# Swapping residues in a nanobody against a bacterial DUF3237 domain-containing protein

Target, a DUF3237 domain-containing protein: MFSINRLELLSSFKGKVTELIYFGNTPVGKRFDAYFEGDLSGGVLSGKMRGVDYILSRSDGVAEISIRAAIVTHDGVNISVVIAGYHRDGEIKDTYVKMVTGNERYRWLTSAIIIGKGKSASEQLEIDYFYEA

Starting nanobody, numbered sequentially along the chain: QVQLVESGGGLVQAGGSLRLSCAASGYTFSIYLMGWFRQAPGKEREGVAAMYIFSGKTLYADSVKGRFTISRDKGKNTVYLQMDSLKPEDTATYYCAAMTMYSSSAGFDHWGQGTQVTVSS

Computed backbone of the complex, before any changes:
């Protein structure tokens, strides 16, 4: 179990939804594929991230987040990203983030404990990512 | 949190036109459907027009087809309702509403405070 006093900023994401596929209000909730892209800056990782959130908005007020994405770092390295977690109106939601790469400079991310925290005040999609140092 | 603010209401003679605006702020990236509803005194609130934000598909109540047009500004979180050939029966408070990706609601989950439209004969 990590301690919040040991979390450091990995990067801040600012982006937008570029395409949305809505599957309707299904028996398991409202289902969306939300394509997104944006920029990472402000921590120890910078570059561009793009991916898809396979959103399920459940009837109990919780949205399930399931993301597959890729980062291209400012120096040209590809990092694979998988994100899972929850979004609930009126509460800040945490996500678990898995990053994987074979590149020597960034491969420490492959075993890092990373969480994301979304921001509510912006017209853009904004998430801060933190890692346990 | 999404906040919706309507403007453009007023008094107009039958046959005239008005254009309503709805500006959205907050979690606007999550909005996938915006629409206009209206409610006259003593009547139930009814849907007027709606637009799916990413596809651009529009929906209209039969009573306003051919007279009202919903549109939006690209790059802004603002939708419009152009109301032409207004009739006294169009008199109501008009509300902007939105549906968001992260809400469990089956219906519109965010509402503005409303703007009054009065059509005199």
């Amino acid at each position: 179990m990590f301690s919040i006093n040991r979390l450091e900023l990995l990067s801040s994401f600012k982006g937008k939804v570029t395409e949305l596929i809505y599957f309707g209000n299904t028996p398991v909730g409202k289902r969306f594929d939300a394509y997104f892209e944006g920029d990472l800056s402000g921590g120890v990782l910078s570059g561009k991230m793009r991916g898809v959130d396979y959103i399920l908005s459940r009837s109990d007020g919780v949205a399930e987040i399931s993301i597959r994405a890729a980062i291209v770092t400012h120096d040209g390295v590809n990092i694979s990203v998988v994100i899972a977690g929850y979004h609930r109106d009126g509460e800040i939601k945490d996500t678990y983030v898995k990053m994987v790469t074979g590149n020597e400079r960034y491969r420490w991310l492959t075993s890092a404990i990373i969480i994301g925290k979304g921001k509510s005040a912006s017209e853009q999609l904004e998430i801060d990512y933190f890692y346990e140092a | 949190q999404v906040q919706l603010v309507e403007s453009g209401g007023g008094l107009v003679q039958a046959g005239g036109s008005l254009r309503l605006s709805c500006a959205a702020s907050g979690y606007t990236f999550s909005i996938y459907l915006m629409g206009w509803f209206r409610q006259a005194p003593g009547k139930e609130r009814e849907g007027v027009a709606a637009m799916y934000i990413f596809s651009g598909k529009t929906l209209y109540a039969d009573s306003v087809k051919g007279r009202f047009t919903i549109s939006r500004d690209k790059g802004k979180n603002t939708v419009y309702l152009q109301m032409d050939s207004l009739k006294p029966e169009d008199t109501a408070t008009y509300y902007c509403a939105a549906m968001t990706m992260y809400s469990s609601s089956a219906g519109f989950d965010h509402w503005g405070q409303g703007t009054q439209v009065t059509v005199s004969s």

All structures and binding outcomes here are predictions, made by evaluating modelled interfaces rather than by measurement.

## Round 1: p.Tyr52Asp/p.Phe54Tyr

Q: What do these two CDR2 swaps do to the starting design, our first template?

A: Predicted binding is essentially unchanged, so the template stays. Neither Tyr nor Asp at binder position 52 holds a steady contact. At 54, tyrosine covers the target's Val17 and Leu20 as phenylalanine does, suggesting that either ring suits this hydrophobic patch.

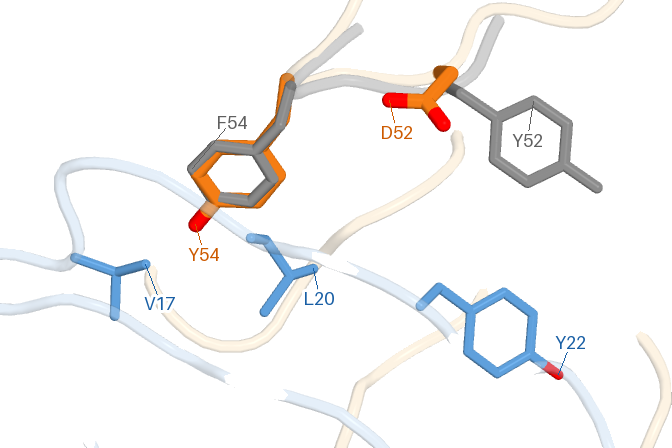
The p.Tyr52Asp/p.Phe54Tyr swaps near target Val17, Leu20 and Tyr22, with old side chains gray, new ones orange and target residues blue. The close-ups each come from a single predicted structure, whose polar contacts are dashed; the text goes by what most predictions agree on, which may be fewer bonds.

## Round 2: p.Tyr27Pro/p.Tyr102Lys

Q: Can proline in CDR1 and lysine in CDR3 stand in for two tyrosines?

A: The variant is a far poorer predicted binder, with no reliable placement on the target. In the template, Tyr27 lies against target Lys119 and Ser120, and Tyr102 against Ile55, Ala63 and His87. Lysine's charge probably suits the latter, largely nonpolar site badly, though either swap could be responsible.

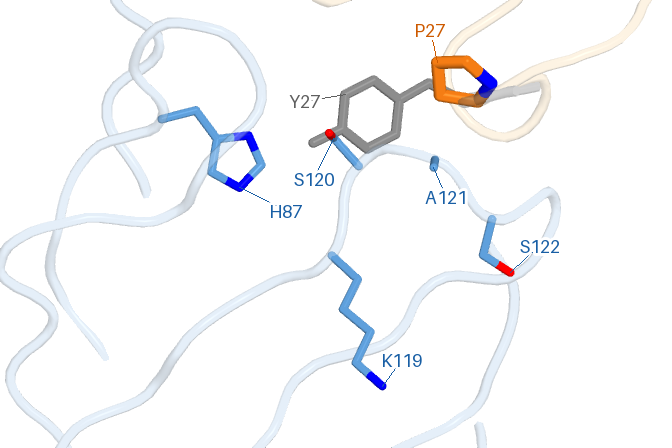
The p.Tyr27Pro swap beside target His87 and Lys119 to Ser122.

## Round 3: p.Tyr27Lys/p.Phe54Ser

Q: What happens when lysine and serine replace rings in CDR1 and CDR2?

A: This pair is predicted to diminish binding, and the docking becomes uncertain. Serine offers little surface to target Val17 and Leu20, while lysine would put a positive charge near target Lys119. Both are plausible costs.

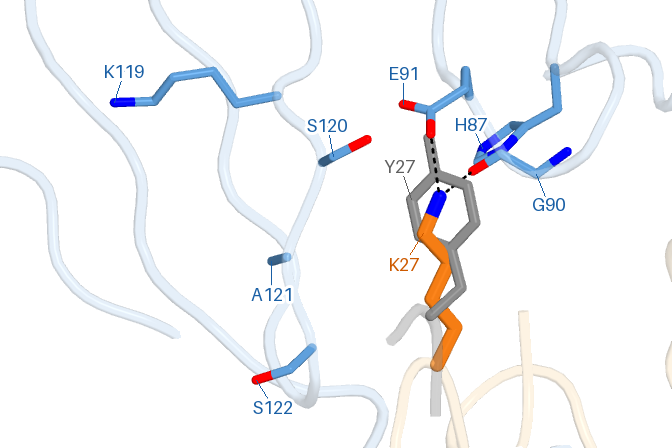
The p.Tyr27Lys swap with target His87, Glu91, Lys119 and Ser120.

## Round 4: p.Tyr32Ser/p.Tyr102His

Q: How does the nanobody fare with smaller polar residues at 32 and 102?

A: It is a much poorer predicted binder, and the model cannot settle on a complex. The template's Tyr32 nestles against target Leu20, Tyr22 and Phe32 and hydrogen-bonds to Lys30, a reach serine lacks. Histidine keeps a ring at 102, but one less suited to nonpolar neighbours such as target Ile55.

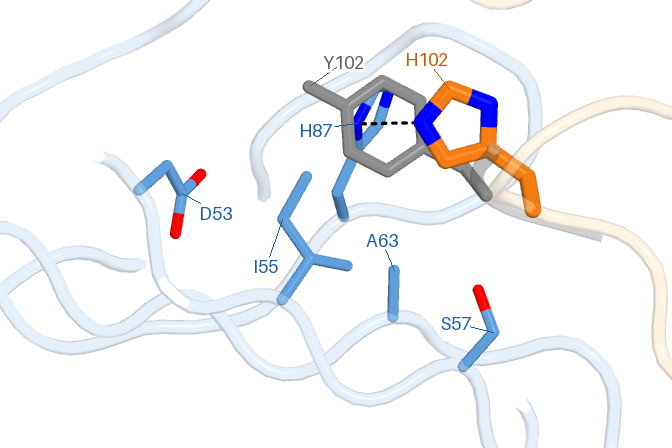
The p.Tyr102His swap with target Ile55, Ala63 and His87.

## Round 5: p.Gly26Leu/p.Thr28Asn

Q: What comes of changing two CDR1 residues at the rim of the interface?

A: The swaps are predicted to diminish binding. The binder's Gly26 grazes target Ser122 and Glu123, whereas Leu26 brushes Ala121. Thr28 only skims target Glu123, while Asn28 rests on Ser122. These contacts do not explain the decline; perhaps the loop relies on glycine's backbone freedom.

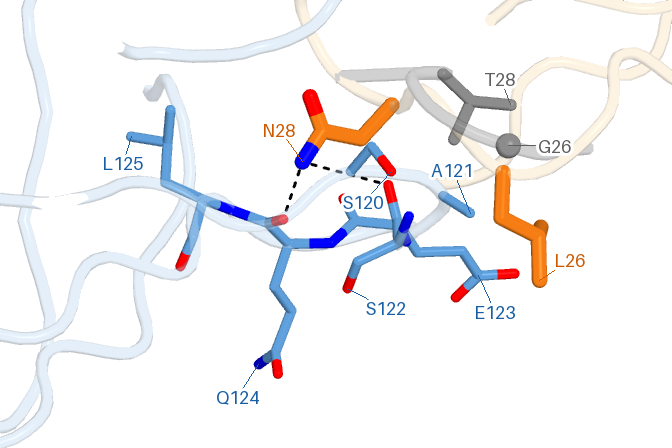
The p.Gly26Leu/p.Thr28Asn swaps alongside target Ser120 to Leu125.

## Round 6: p.Tyr27Asn/p.Tyr32Leu

Q: Can an amide and an aliphatic side chain do the work of two CDR1 tyrosines?

A: Together they are predicted to diminish binding sharply, leaving no dependable pose. Leucine is hydrophobic, but its side chain cannot reproduce Tyr32's hydrogen bond to target Lys30. Asparagine offers less surface to target Lys119 and Ser120. The two losses cannot be separated.

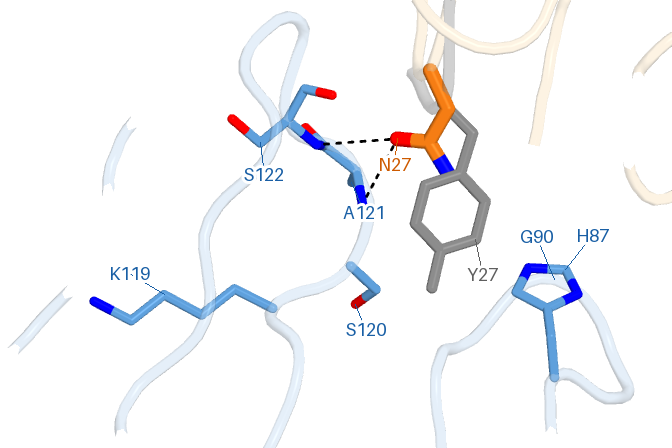
The p.Tyr27Asn swap near target His87, Lys119 and Ser120.

## Round 7: p.Gly26Glu/p.Tyr52Asp

Q: What is the effect of acidic residues at two positions with little target contact?

A: The result is a far poorer predicted binder whose position on the target is unclear. Lost contacts hardly account for this. Since Asp52 is tolerated alongside Tyr54 in round 1, suspicion falls on replacing Gly26, although that swap is not tested alone.

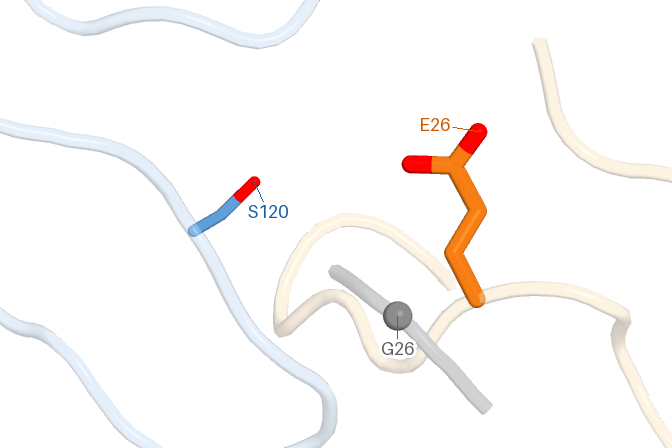
The p.Gly26Glu swap with target Ser120.

## Round 8: p.Gly26Phe/p.Tyr27His

Q: How does CDR1 respond to a ring added at 26 and a smaller ring at 27?

A: This combination is predicted to diminish binding greatly, and no convincing complex emerges. Phenylalanine may crowd or reshape the binder's loop where it passes target Ser122 and Glu123, while histidine alters the neighbouring contact with Lys119 and Ser120.

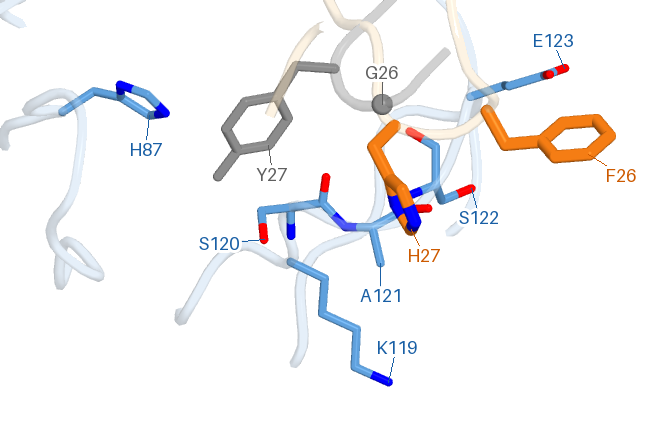
The p.Gly26Phe/p.Tyr27His variant laid onto the template's pose, near target His87 and Lys119 to Glu123.

## Round 9: p.Gly26Val/p.Phe29Ile

Q: What do two β-branched side chains bring to CDR1?

A: They make a much poorer predicted binder, without a trustworthy orientation. The template's Phe29 leans on target Gln124 and Leu125, and isoleucine may not match its broad, flat face. Valine also restricts the backbone far more than glycine. The template is still the starting design.

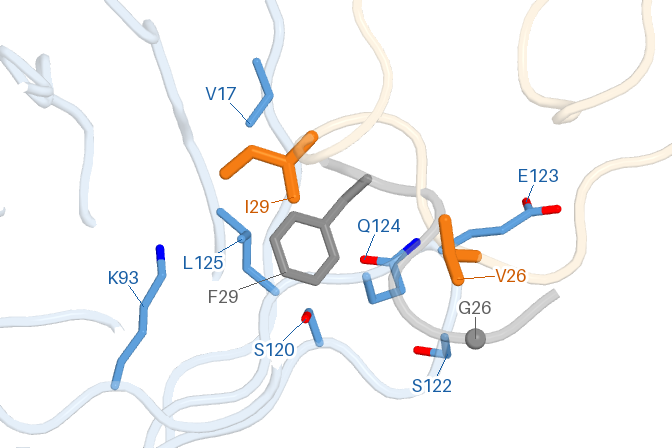
The p.Gly26Val/p.Phe29Ile swaps near target Ser122, Glu123, Gln124 and Leu125.

## Round 10: p.Phe54Tyr/p.Met99Glu

Q: What follows from pairing tyrosine in CDR2 with glutamate in CDR3?

A: The pair is predicted to boost binding, and both swaps enter the template. The binder's Met99 has no lasting contact, but Glu99 forms a salt bridge with target Lys30. Tyr54 keeps the contacts with target Val17 and Leu20. The new charge pair is the likelier source of the gain, though neither swap is isolated.

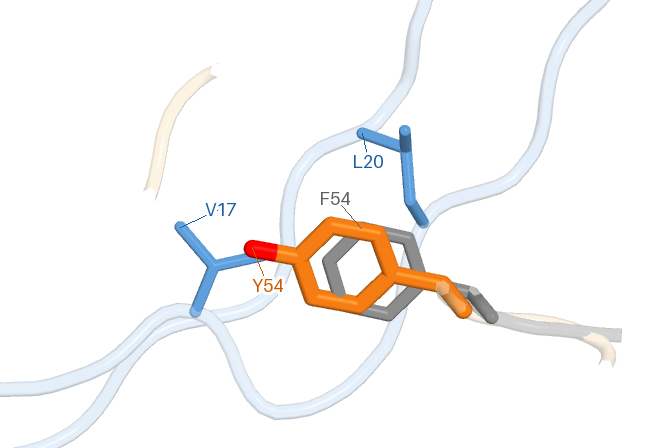
The p.Phe54Tyr swap beside target Val17 and Leu20.

## Round 11: p.Tyr27His/p.Tyr54Arg

Q: How do histidine and arginine compare with this template's tyrosines?

A: They give a poorer predicted binder. In the current template, Tyr27 hydrogen-bonds to target His87 and touches both it and Ser120. His27 instead bonds to the backbone of target Lys119 and Ser120 and lies along Ser120 to Ser122. Arg54 still contacts target Val17 and Leu20 and adds a bond to Val17's backbone, while the binder's Ser105 loses its backbone bond to target Lys30. The new hydrogen bonds apparently do not repay what is lost.

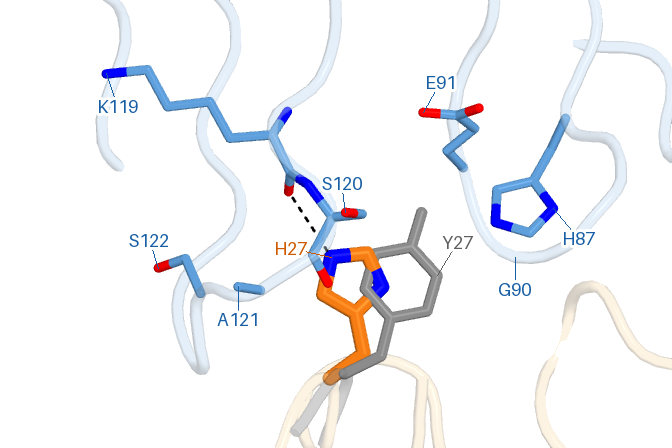
The p.Tyr27His swap with target His87, Lys119, Ser120, Ala121 and Ser122.

## Round 12: p.Tyr27Phe/p.Phe29Asn

Q: What happens when position 27 gives up its hydroxyl and position 29 its ring?

A: These swaps are predicted to diminish binding. Phe27 cannot make the hydrogen bond to target His87 and only brushes Ala121 and Ser122. Asn29 retains none of Phe29's steady contacts with target Glu123, Gln124 and Leu125. In CDR3, Ser104 lets go of target Ser59 and Ser105 of Lys30, suggesting that the disturbance spreads beyond CDR1.

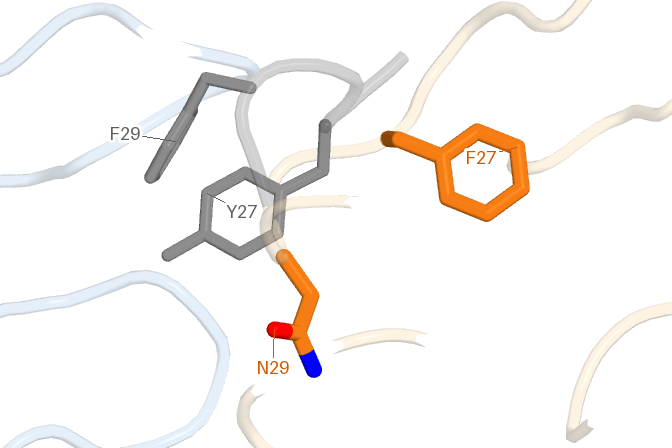
The p.Tyr27Phe/p.Phe29Asn swaps, with the old binder laid onto the new pose and no target residue close enough to draw.

## Round 13: p.Ser55Glu/p.Thr100Gly

Q: What do an added charge in CDR2 and a glycine in CDR3 do?

A: This design is a better predicted binder and becomes the template. Neither Ser nor Glu at binder position 55 touches the target steadily. Thr100, which has a backbone hydrogen bond to target Lys30 in the starting design, lacks it in the outgoing template; Gly100 makes it again. Tyr27 also gains contact with target Ala121, while Ser105 loses its bond to Lys30. Glycine may help the loop settle around that lysine, but Glu55 could contribute too.

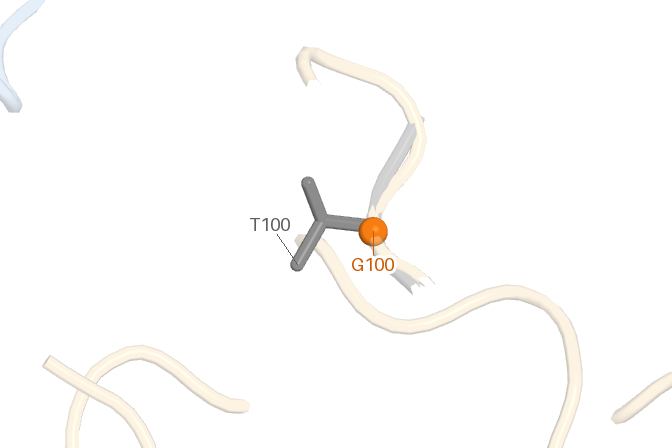
The p.Thr100Gly swap, with no target residue near enough to be shown.

## Round 14: p.Glu99Pro/p.Ser103His

Q: How does CDR3 take to proline and histidine?

A: The outcome is a far poorer predicted binder that the model cannot place with confidence. Both original residues hold target Lys30, Glu99 by its salt bridge and Ser103 by a backbone hydrogen bond. Proline removes the charge and stiffens the loop, and histidine's bulk may displace the backbone.

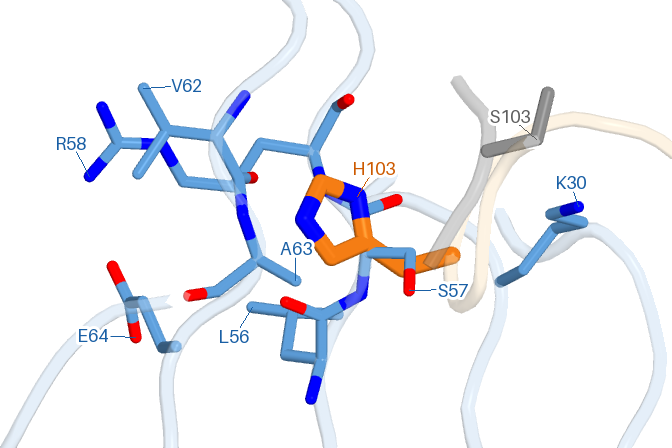
The p.Ser103His swap, with the variant laid onto the template's pose, near target Lys30, Ser57, Arg58 and Ala63.

## Round 15: p.Thr28Gly/p.Tyr54Asp

Q: What results from glycine at 28 and aspartate at 54?

A: The swaps are predicted to diminish binding severely, and the nanobody shifts on the target. Gly28, like Thr28, makes only glancing contact. Asp54 merely skims target Leu20 and Ile21, where Tyr54 covers Val17 and Leu20. The binder's Phe29 now reaches target Val17, but Tyr27 leaves His87 and Ser120. A short, charged side chain probably fits the hydrophobic patch poorly, though Gly28 may also loosen CDR1.

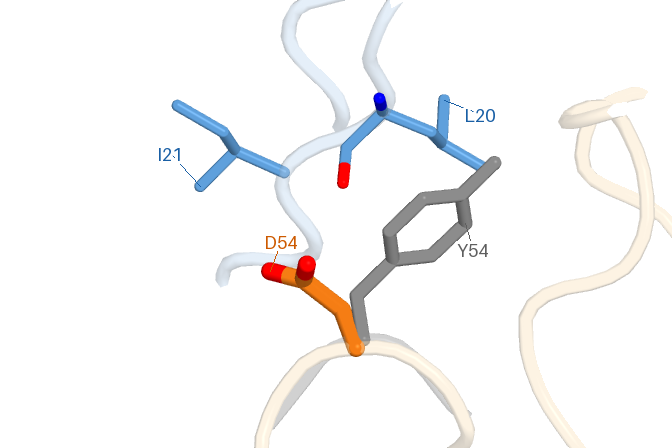
The p.Tyr54Asp swap near target Leu20 and Ile21, with the old binder laid onto the new pose.

## What this target wants from a binder

The best design comes from round 13 and carries p.Phe54Tyr/p.Ser55Glu/p.Met99Glu/p.Thr100Gly. It is a far better predicted binder than the start, with a confidently modelled interface.

Its sequence: QVQLVESGGGLVQAGGSLRLSCAASGYTFSIYLMGWFRQAPGKEREGVAAMYIYEGKTLYADSVKGRFTISRDKGKNTVYLQMDSLKPEDTATYYCAAEGMYSSSAGFDHWGQGTQVTVSS

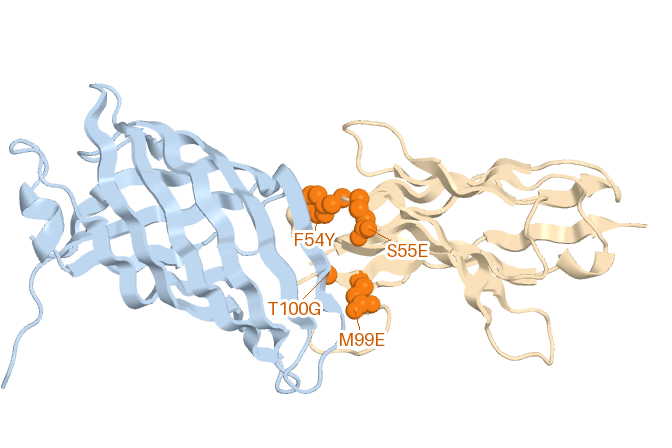
The whole final complex, with the target pale blue, the binder pale orange and side chains that differ from the start as orange spheres.

The predictions favor a CDR3 built around target Lys30, with an acidic side chain at 99 and backbone hydrogen bonds from the small Gly100 and Ser103. Beside these, the binder's Met101, never varied, contacts target Leu20, Phe32 and Ile55 and makes a backbone hydrogen bond to Ser57.

They also favor aromatic residues on the surrounding surfaces. The binder's Tyr32 meets target Leu20, Tyr22 and Phe32, and its Tyr102 meets Ile55, Ala63, His87 and Ile92. Phe or Tyr at binder position 54 covers target Val17 and Leu20. Tyr27 offers its hydroxyl to target His87, and Phe29 rests on Glu123 to Leu125.

Because the swaps come in pairs, individual effects remain inferences. Still, the predictions argue against trading these rings for smaller or charged side chains, replacing the binder's Gly26, or disturbing the residues that hold target Lys30.